A binder for this site has to cover a surface on which nonpolar side chains lie among polar and charged ones, spread over helices, strands and loops. Excluding water is favorable for the nonpolar groups but costly for any charge left without a partner. The target is vanillate O-demethylase oxidoreductase from Burkholderiaceae, a member of flavodoxin reductase (ferredoxin-NADPH reductase) family 1, and the sequence may represent a single domain. All structures and effects on binding described here are computed, and none is measured.

Target sequence: MSDSSQKALLFAAGIGITPLLAMAQELAFNQRPFDLHYFARSTEFAAFQDRLSNMEHSGNVHYHYGLTPEATERAVGYAVEAVPSNTHAYCCGPTAFMDVVVAHARQWIYPGNIHLEYF

Starting design: DEEEEEELEELAEELEREKEEHEEAMVRWMRFLPGVDPRRMLRSFREEFGEYAEEVLREARRRQ

Folding the sequences together gives this model.
């Protein structure tokens, strides 16, 4: 299946990490490529850190703690730069975060491949 | 007291709504993740979200 080789981009902010963590774990079990970018105010979610660190062997996990809005935008822009347009991106977080991800992802990724959950 | 119990109940209901919204998104997204096990993925999410919810409620009680 051509879909089995697609790299998944996962963008999580705050509690949005919980559904994306479960997805990343499944991708890792199936040896599917993924990049997970987790944005949080601090390391106060240490329990998620243990689960995330277990997946670092199977995919790229990027931690972004305490970033300013400008630094967040740069990190998102860098993460989507030059990815194939048939990449699928999954984003879960507050509206402001989601808007940033969409704005940068649509420059590289087909709009129908950008999947969002606002909270 | 009664006010504290009401506030905790409202918080618990909000957490359940968040859980349901997350589950709905995951079900929609599974269609683009061939090969993943839906039951295992949802079970893992429920464990993680459950731990988060318990900590939120525990913190709210501590402030009472």
């Amino acid at each position: 299946m051509s879909d089995s080789s697609q790299k998944a981009l996962l963008f999580a902010a705050g509690i949005g990490i919980t559904p994306l963590l479960a997805m990343a774990q499944e991708l890792a079990f199936n040896q599917r490529p993924f990049d997970l970018h987790y944005f949080a105010r601090s390391t106060e979610f240490a329990a998620f850190q243990d689960r995330l660190s277990n997946m670092e062997h199977s995919g790229n996990v990027h931690y972004h703690y305490g970033l300013t809005p400008e630094a967040t935008e740069r990190a998102v822009g860098y993460a989507v730069e030059a990815v194939p347009s048939n990449t699928h991106a999954y984003c879960c977080g507050p509206t402001a975060f989601m808007d940033v991800v969409v704005a940068h992802a649509r420059q590289w990724i087909y709009p129908g491949n950008i999947h969002l959950e606002y909270f | 007291d009664e006010e504290e119990e009401e506030e905790l109940e409202e918080l618990a209901e909000e957490l359940e709504r968040e859980k349901e919204e997350h589950e709905e998104a995951m079900v929609r997204w599974m269609r683009f993740l061939p090969g993943v096990d839906p039951r295992r993925m949802l079970r893992s999410f429920r464990e993680e979200f459950g731990e988060y919810a318990e900590e939120v409620l525990r913190e709210a009680r501590r402030r009472q």

The design is a 64-residue minibinder that meets the target with two helices and the loop between them. Each round modifies the current lead, which is initially the starting design.

## Round 1: Phe32Gly/Arg40Glu

Binder Phe32, in the first helix, rests against target His88 and His115. Binder Arg40, in the second, forms a salt bridge with target Glu26 and touches target Phe29. Following Phe32Gly/Arg40Glu, the target is predicted to be bound far less well than by the current lead. The variant cannot be placed reliably, so its contacts are unknown. Removing an aromatic ring and putting an acid near target Glu26 could each be costly.

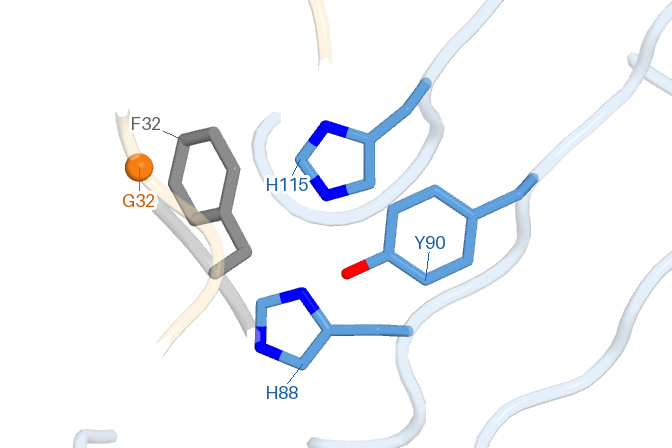
Phe32Gly beside target His88, Tyr90 and His115, with the old side chain in gray, the new one in orange and target residues in blue. Only one of the repeated predictions is pictured each time, with dashes for its possible hydrogen bonds; a bond that most other predictions lack is treated as absent in the text.

## Round 2: Glu21Arg/Glu48Leu

Binder Glu21, in the first helix, only grazes target Glu117. Binder Glu48, in the second, contacts target Leu21 and Phe48 and pairs with target Arg51. The computed result marks Glu21Arg/Glu48Leu as probably a much better binder, and it becomes the current lead.

Binder Arg21 remains marginal. Leu48 gives up the salt bridge but retains those neighbors and adds target Thr18 and Ala22, while binder Phe49 gains target Ile15. A largely nonpolar patch plausibly suits leucine better than a carboxylate, although neither substitution is tested alone.

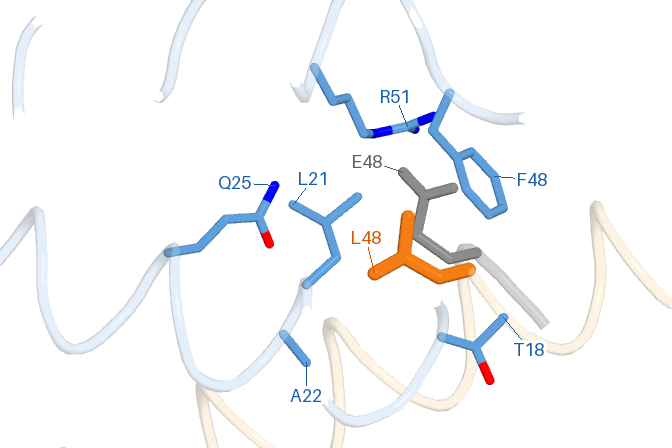
Glu48Leu among target Thr18, Leu21, Ala22, Phe48 and Arg51.

## Round 3: Ala25Glu/Asp37Leu

Binder Ala25, in the first helix, sits against target Glu117, and loop residue Asp37 makes a backbone hydrogen bond to target Glu26. In the prediction, Ala25Glu/Asp37Leu seems to diminish affinity sharply, and it is discarded. No dependable binding geometry emerges. Binder Glu25 would bring like charges together, and leucine may alter the loop, but both explanations are conjecture.

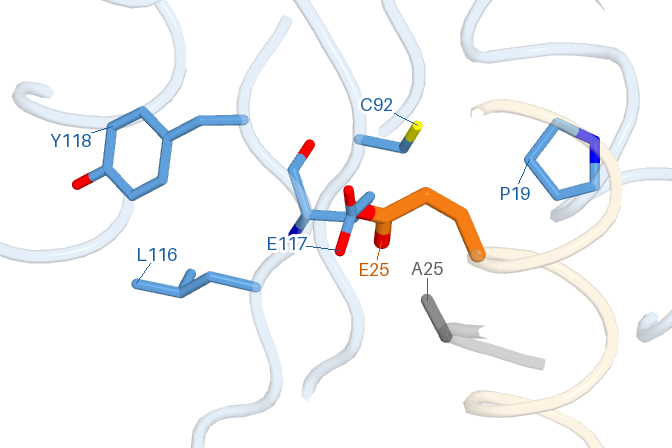
Ala25Glu, laid onto the earlier design's pose, near target Pro19, Leu116, Glu117 and Tyr118.

## Round 4: Phe32Thr/Leu48Thr

Binder Phe32 covers target His88 and His115, while binder Leu48 lies among target Thr18, Leu21, Ala22, Phe48 and Arg51. Relative to the current lead, Phe32Thr/Leu48Thr is expected to be highly detrimental to binding and is not kept.

Binder Thr32 retains both histidines and hydrogen-bonds to target Tyr90. Binder Thr48 hydrogen-bonds to target Arg51 but loses target Leu21 and Ala22. The new polar bonds apparently fail to repay the lost nonpolar surface.

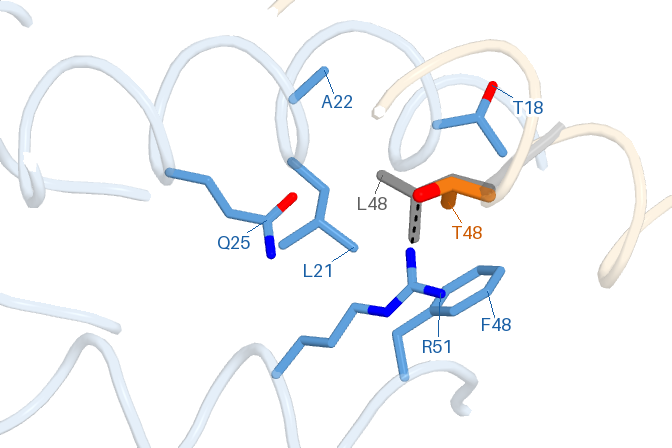
Leu48Thr with target Thr18, Leu21, Ala22, Phe48 and Arg51.

## Round 5: Phe32Tyr/Leu33Phe

Binder Phe32 meets target His88 and His115, and Leu33, at the start of the binder loop, lies against target Met23 and Tyr90. Phe32Tyr/Leu33Phe is modelled as a regression from the current lead, which stands. Both new residues preserve the old contacts, and Phe33 also reaches target Leu27. The contacts therefore do not explain the decline.

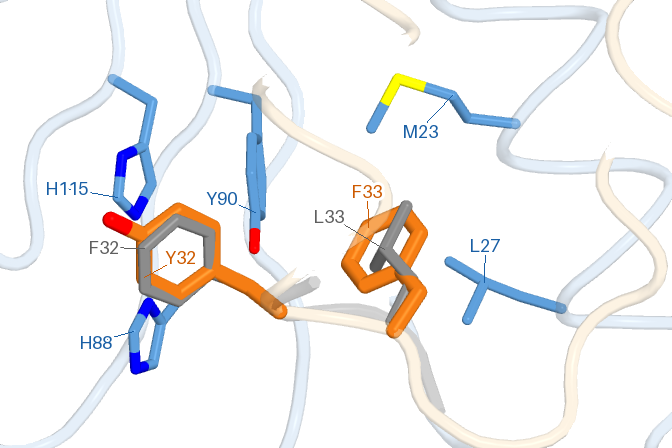
Phe32Tyr/Leu33Phe beside target Met23, Leu27, His88, Tyr90 and His115.

## Round 6: Ala25Arg/Trp29Arg

Binder Ala25 touches target Glu117. One helical turn away, binder Trp29 spans target Met23, Tyr90, His115, Leu116 and Glu117. The prediction for Ala25Arg/Trp29Arg is greatly reduced binding, so the lead is unchanged.

Binder Arg25 and Arg29 hydrogen-bond to the target backbone at Tyr118 and Leu116, respectively. Position 29 loses target Met23, Tyr90 and His115, and binder Arg28 loses its salt bridge to target Glu117. Flexible, charged side chains probably cannot replace the broad indole surface.

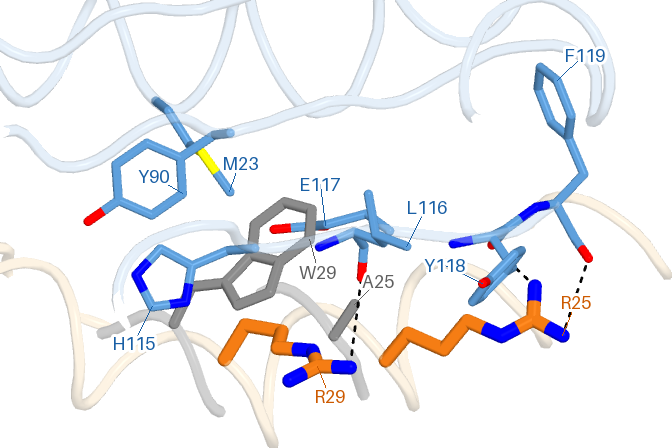
Ala25Arg/Trp29Arg with target Met23, Tyr90, His115, Leu116, Glu117 and Tyr118.

## Round 7: Leu15Lys/Glu51Val

Binder Leu15, in the first helix, brushes target Ile15. Binder Glu51, in the second, contacts target Phe48 and forms a salt bridge with target Arg51. After Leu15Lys/Glu51Val, the target is expected to be bound less well, and the current lead is retained.

Binder Lys15 finds no lasting partner. Val51 keeps target Phe48 but cannot pair with the arginine, and binder Tyr52 slips from target Gly14 and Ile17. Either the lost charge pair or this loosening may contribute.

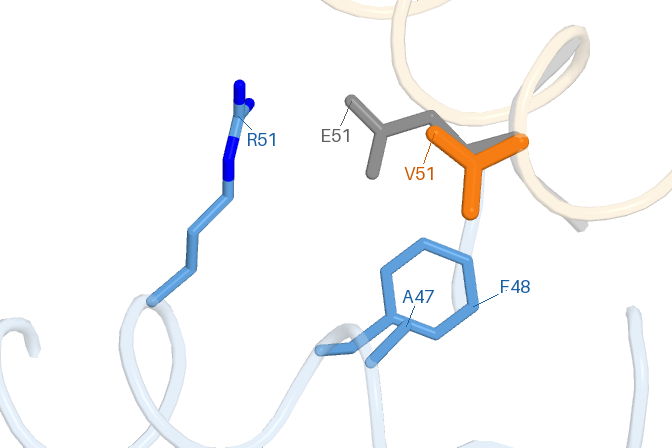
Glu51Val near target Ala47, Phe48 and Arg51.

## Round 8: Phe32Ser/Glu47Arg

Binder Phe32 lies over target His88 and His115, whereas Glu47, in the second binder helix, has no persistent target contact. By computation, Phe32Ser/Glu47Arg is probably a worse binder, and it is set aside.

Binder Ser32 exchanges the histidines for hydrogen bonds to target Tyr90, and binder Arg47 approaches the like-charged target Arg51. Reduced packing and charge repulsion are both plausible causes.

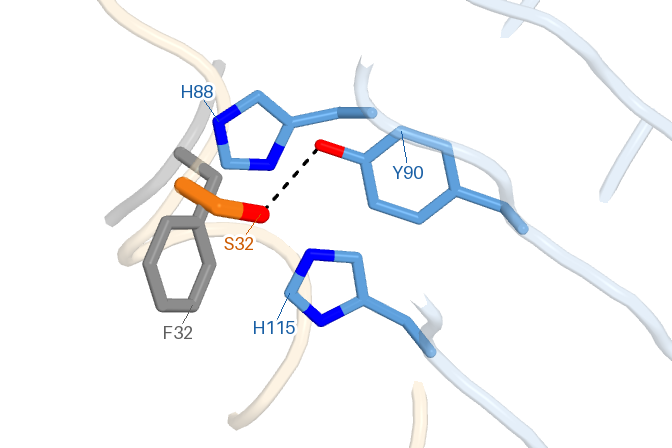
Phe32Ser beside target His88, Tyr90 and His115.

## Round 9: Trp29Ser/Gly35Leu

Binder Trp29 bridges target Met23 and the strand residues Tyr90, His115, Leu116 and Glu117. Gly35, in the binder loop, makes a backbone hydrogen bond to target Asn30. Trp29Ser/Gly35Leu appears to lower predicted affinity severely and is dropped.

Binder Leu35 preserves the backbone bond, but Ser29 only skims target Met23 and Glu117. As in round 6, losing the indole is a likely cause, though replacing a loop glycine may also introduce strain.

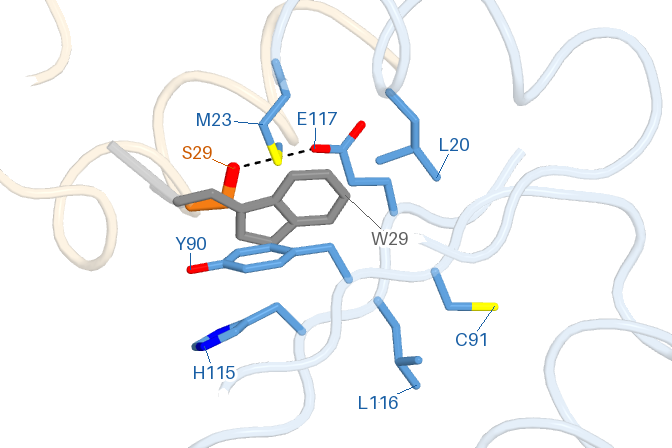
Trp29Ser with target Met23, Tyr90, His115, Leu116 and Glu117.

## Round 10: Met26Trp/Arg40Tyr

Binder Met26, in the first helix, rests on target Pro19, and binder Arg40 engages target Glu26 and Phe29. Met26Trp/Arg40Tyr is predicted to be strongly unfavorable for binding relative to the current lead, which remains in place. The variant's position on the target is uncertain. Tryptophan may be too large for the space beside the proline, and tyrosine cannot maintain the salt bridge.

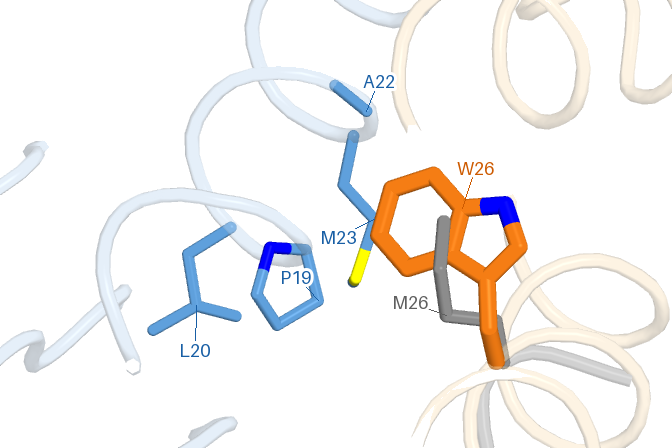
Met26Trp, laid onto the earlier design's pose, near target Pro19, Leu20, Ala22 and Met23.

## Round 11: Met26Leu/Pro34Trp

Binder Met26 contacts target Pro19, and binder loop residue Pro34 lightly touches target Arg32. Against the target, Met26Leu/Pro34Trp is computed to be a large regression and is not adopted.

Binder Leu26 still meets the proline, while Trp34 has no stable partner. The backbone bond from binder Gly35 to target Asn30 disappears. This suggests a disturbed loop, although a poorer fit of the branched leucine cannot be excluded.

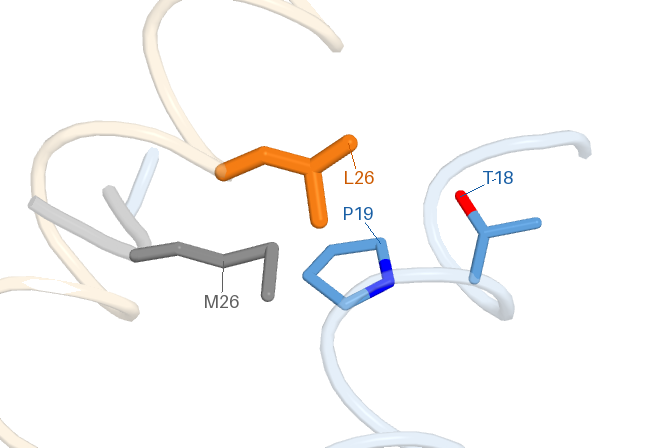
Met26Leu beside target Thr18 and Pro19, with the old binder laid onto the new pose.

## Round 12: His22Phe/Ser44Thr

Binder His22, in the first helix, contacts target Pro19, Cys92 and Phe119. Binder Ser44, in the second, hydrogen-bonds to target Gln25. The predicted effect of His22Phe/Ser44Thr is enhanced binding, and the variant becomes the current lead.

Binder Phe22 keeps target Pro19 and Phe119 and adds target Ile15, Gly16 and Glu117, while target Cys92 now meets binder Trp29. Binder Thr44 trades the hydrogen bond for contact with target Ala22. Both substitutions add nonpolar surface where the target appears to accept it, and their contributions cannot be separated.

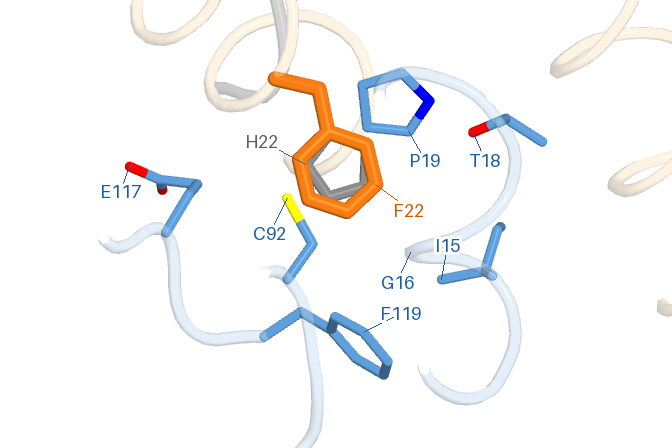
His22Phe among target Ile15, Gly16, Pro19, Cys92, Glu117 and Phe119.

## Round 13: Phe22Arg/Arg40Glu

Binder Phe22 touches target Ile15, Gly16, Pro19, Glu117 and Phe119. Binder Arg40 pairs with target Glu26 and lies against target Phe29. With Phe22Arg/Arg40Glu, the target is predicted to be bound much more weakly, so the current lead stays.

Binder Arg22 retains only target Glu117 and Phe119, and binder Glu40 sits near the like-charged target Glu26. Uncovered nonpolar surface and repulsion probably compound each other.

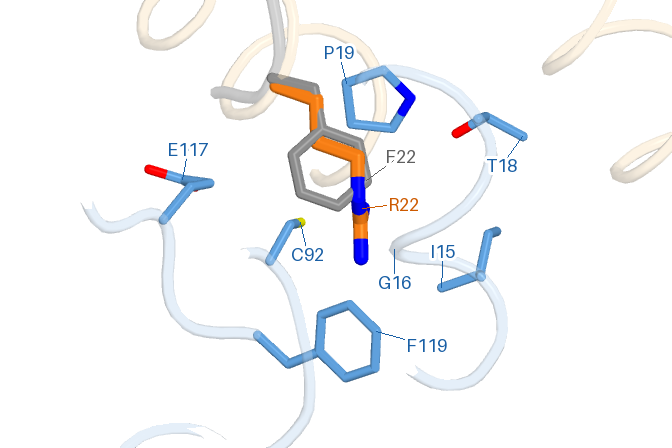
Phe22Arg with target Ile15, Gly16, Pro19, Glu117 and Phe119.

## Round 14: Phe22Val/Met26Lys

Binder Phe22 and Met26 share target Pro19, with the ring also reaching target Ile15, Gly16, Glu117 and Phe119. The modelling identifies Phe22Val/Met26Lys as probably a far worse binder, and it is discarded.

Binder Val22 reaches only target Phe119, and Lys26 makes no consistent contact. Binder Trp29 picks up target Pro19 but leaves target Tyr90, His115 and Leu116. These neighboring helix positions thus seem to fit the target as a unit.

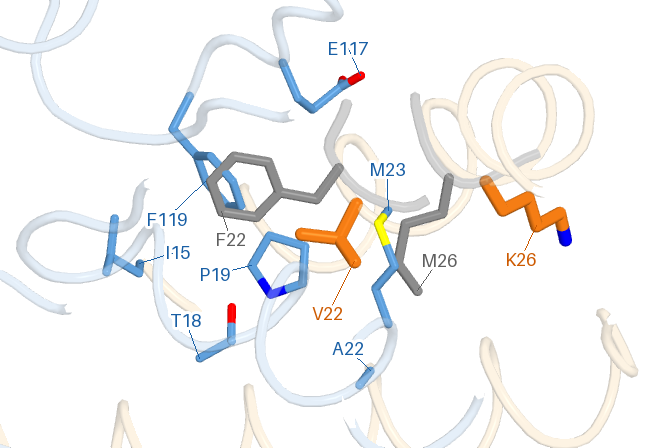
Phe22Val/Met26Lys near target Ile15, Pro19, Met23, Glu117 and Phe119.

## Round 15: Leu33Ile/Arg40Ala

Binder Leu33 lies against target Met23 and Tyr90, and binder Arg40 engages target Glu26 and Phe29. Leu33Ile/Arg40Ala seems to diminish modelled affinity and is not carried forward.

Binder Ile33 only grazes target Met23, Leu27 and Tyr90, and Ala40 scarcely reaches target Glu26. The binder loop also loses its bond to target Asn30. Isoleucine's branching close to the backbone may fit less well, and the missing salt bridge may add to the cost.

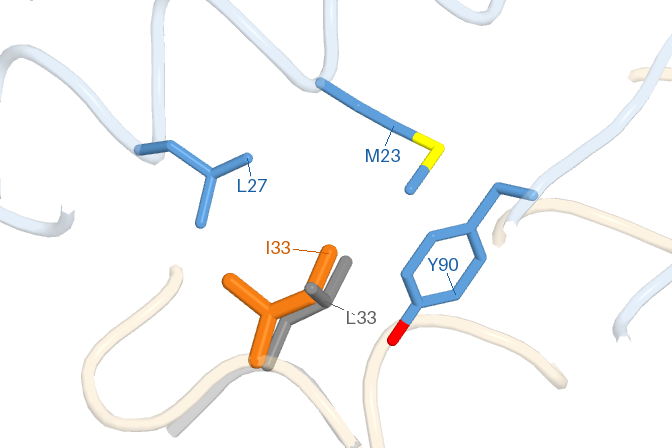
Leu33Ile beside target Met23, Leu27 and Tyr90.

## Round 16: Val36Phe/Phe49Tyr

Val36, in the binder loop, contacts target Glu26, and Phe49, in the second binder helix, covers target Ile15 and Thr18. Val36Phe/Phe49Tyr is expected to be detrimental to binding relative to the current lead, which is kept.

Binder Phe36 extends to target Leu27 and Asn30, and Tyr49 preserves its contacts. Elsewhere, binder Glu18, Phe22 and Trp29 lose target Phe119, Gly16 and Cys92, respectively. The added bulk may displace the first helix, but the contacts do not settle the cause.

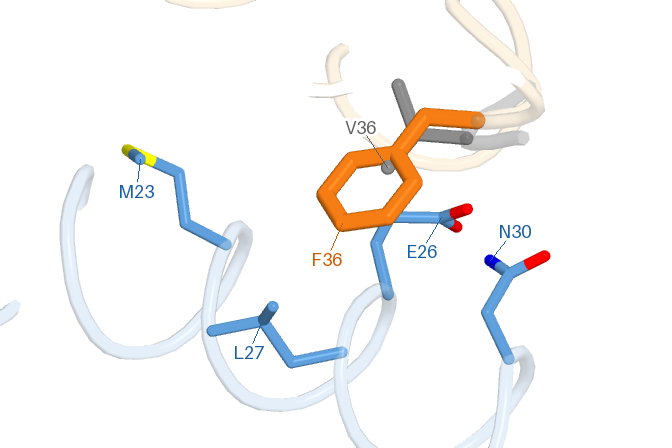
Val36Phe with target Met23, Glu26, Leu27 and Asn30.

## Preferences of the site

The best design overall comes from round 12 and carries Glu21Arg/His22Phe/Ser44Thr/Glu48Leu. It is predicted to bind far better than the starting design, with a confidently modelled interface.

Final design: DEEEEEELEELAEELEREKERFEEAMVRWMRFLPGVDPRRMLRTFRELFGEYAEEVLREARRRQ

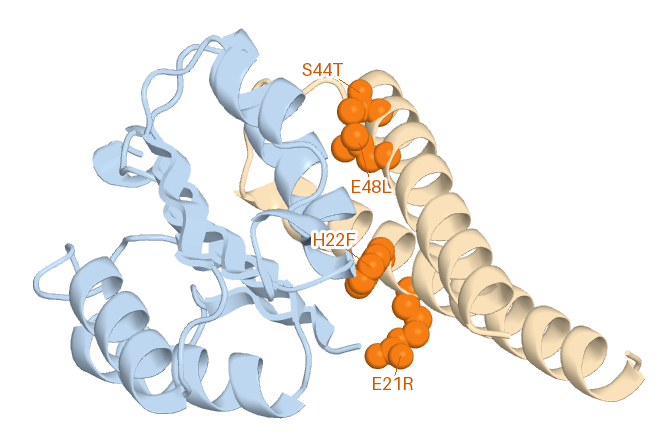
The whole final complex, with the target in pale blue, the binder in pale orange and side chains that differ from the start as orange spheres.

Because substitutions come in pairs, preferences at single positions are inferences. Along the first binder helix, the predictions favor Phe22 and Met26 over target Pro19, a small Ala25 beside target Glu117, Trp29 between target Met23 and the strands, and Phe32 against target His88 and His115. In the binder loop they favor retaining Leu33, Pro34, Gly35, Val36 and Asp37.

Along the second helix, they favor nonpolar Leu48 against target Leu21 and Ala22, with binder Thr44 also meeting that alanine. Binder Met41, Phe45, Phe49 and Tyr52 complete this face, although only Phe49 among them is varied. Favored charges complement the target: binder Arg40 with target Glu26, binder Arg28 with target Glu117, and binder acids at 47 and 51 near target Arg51.

The predictions disfavor placing like charges together, exchanging large nonpolar side chains for small or charged ones even when hydrogen bonds are gained, and adding bulk to the loop.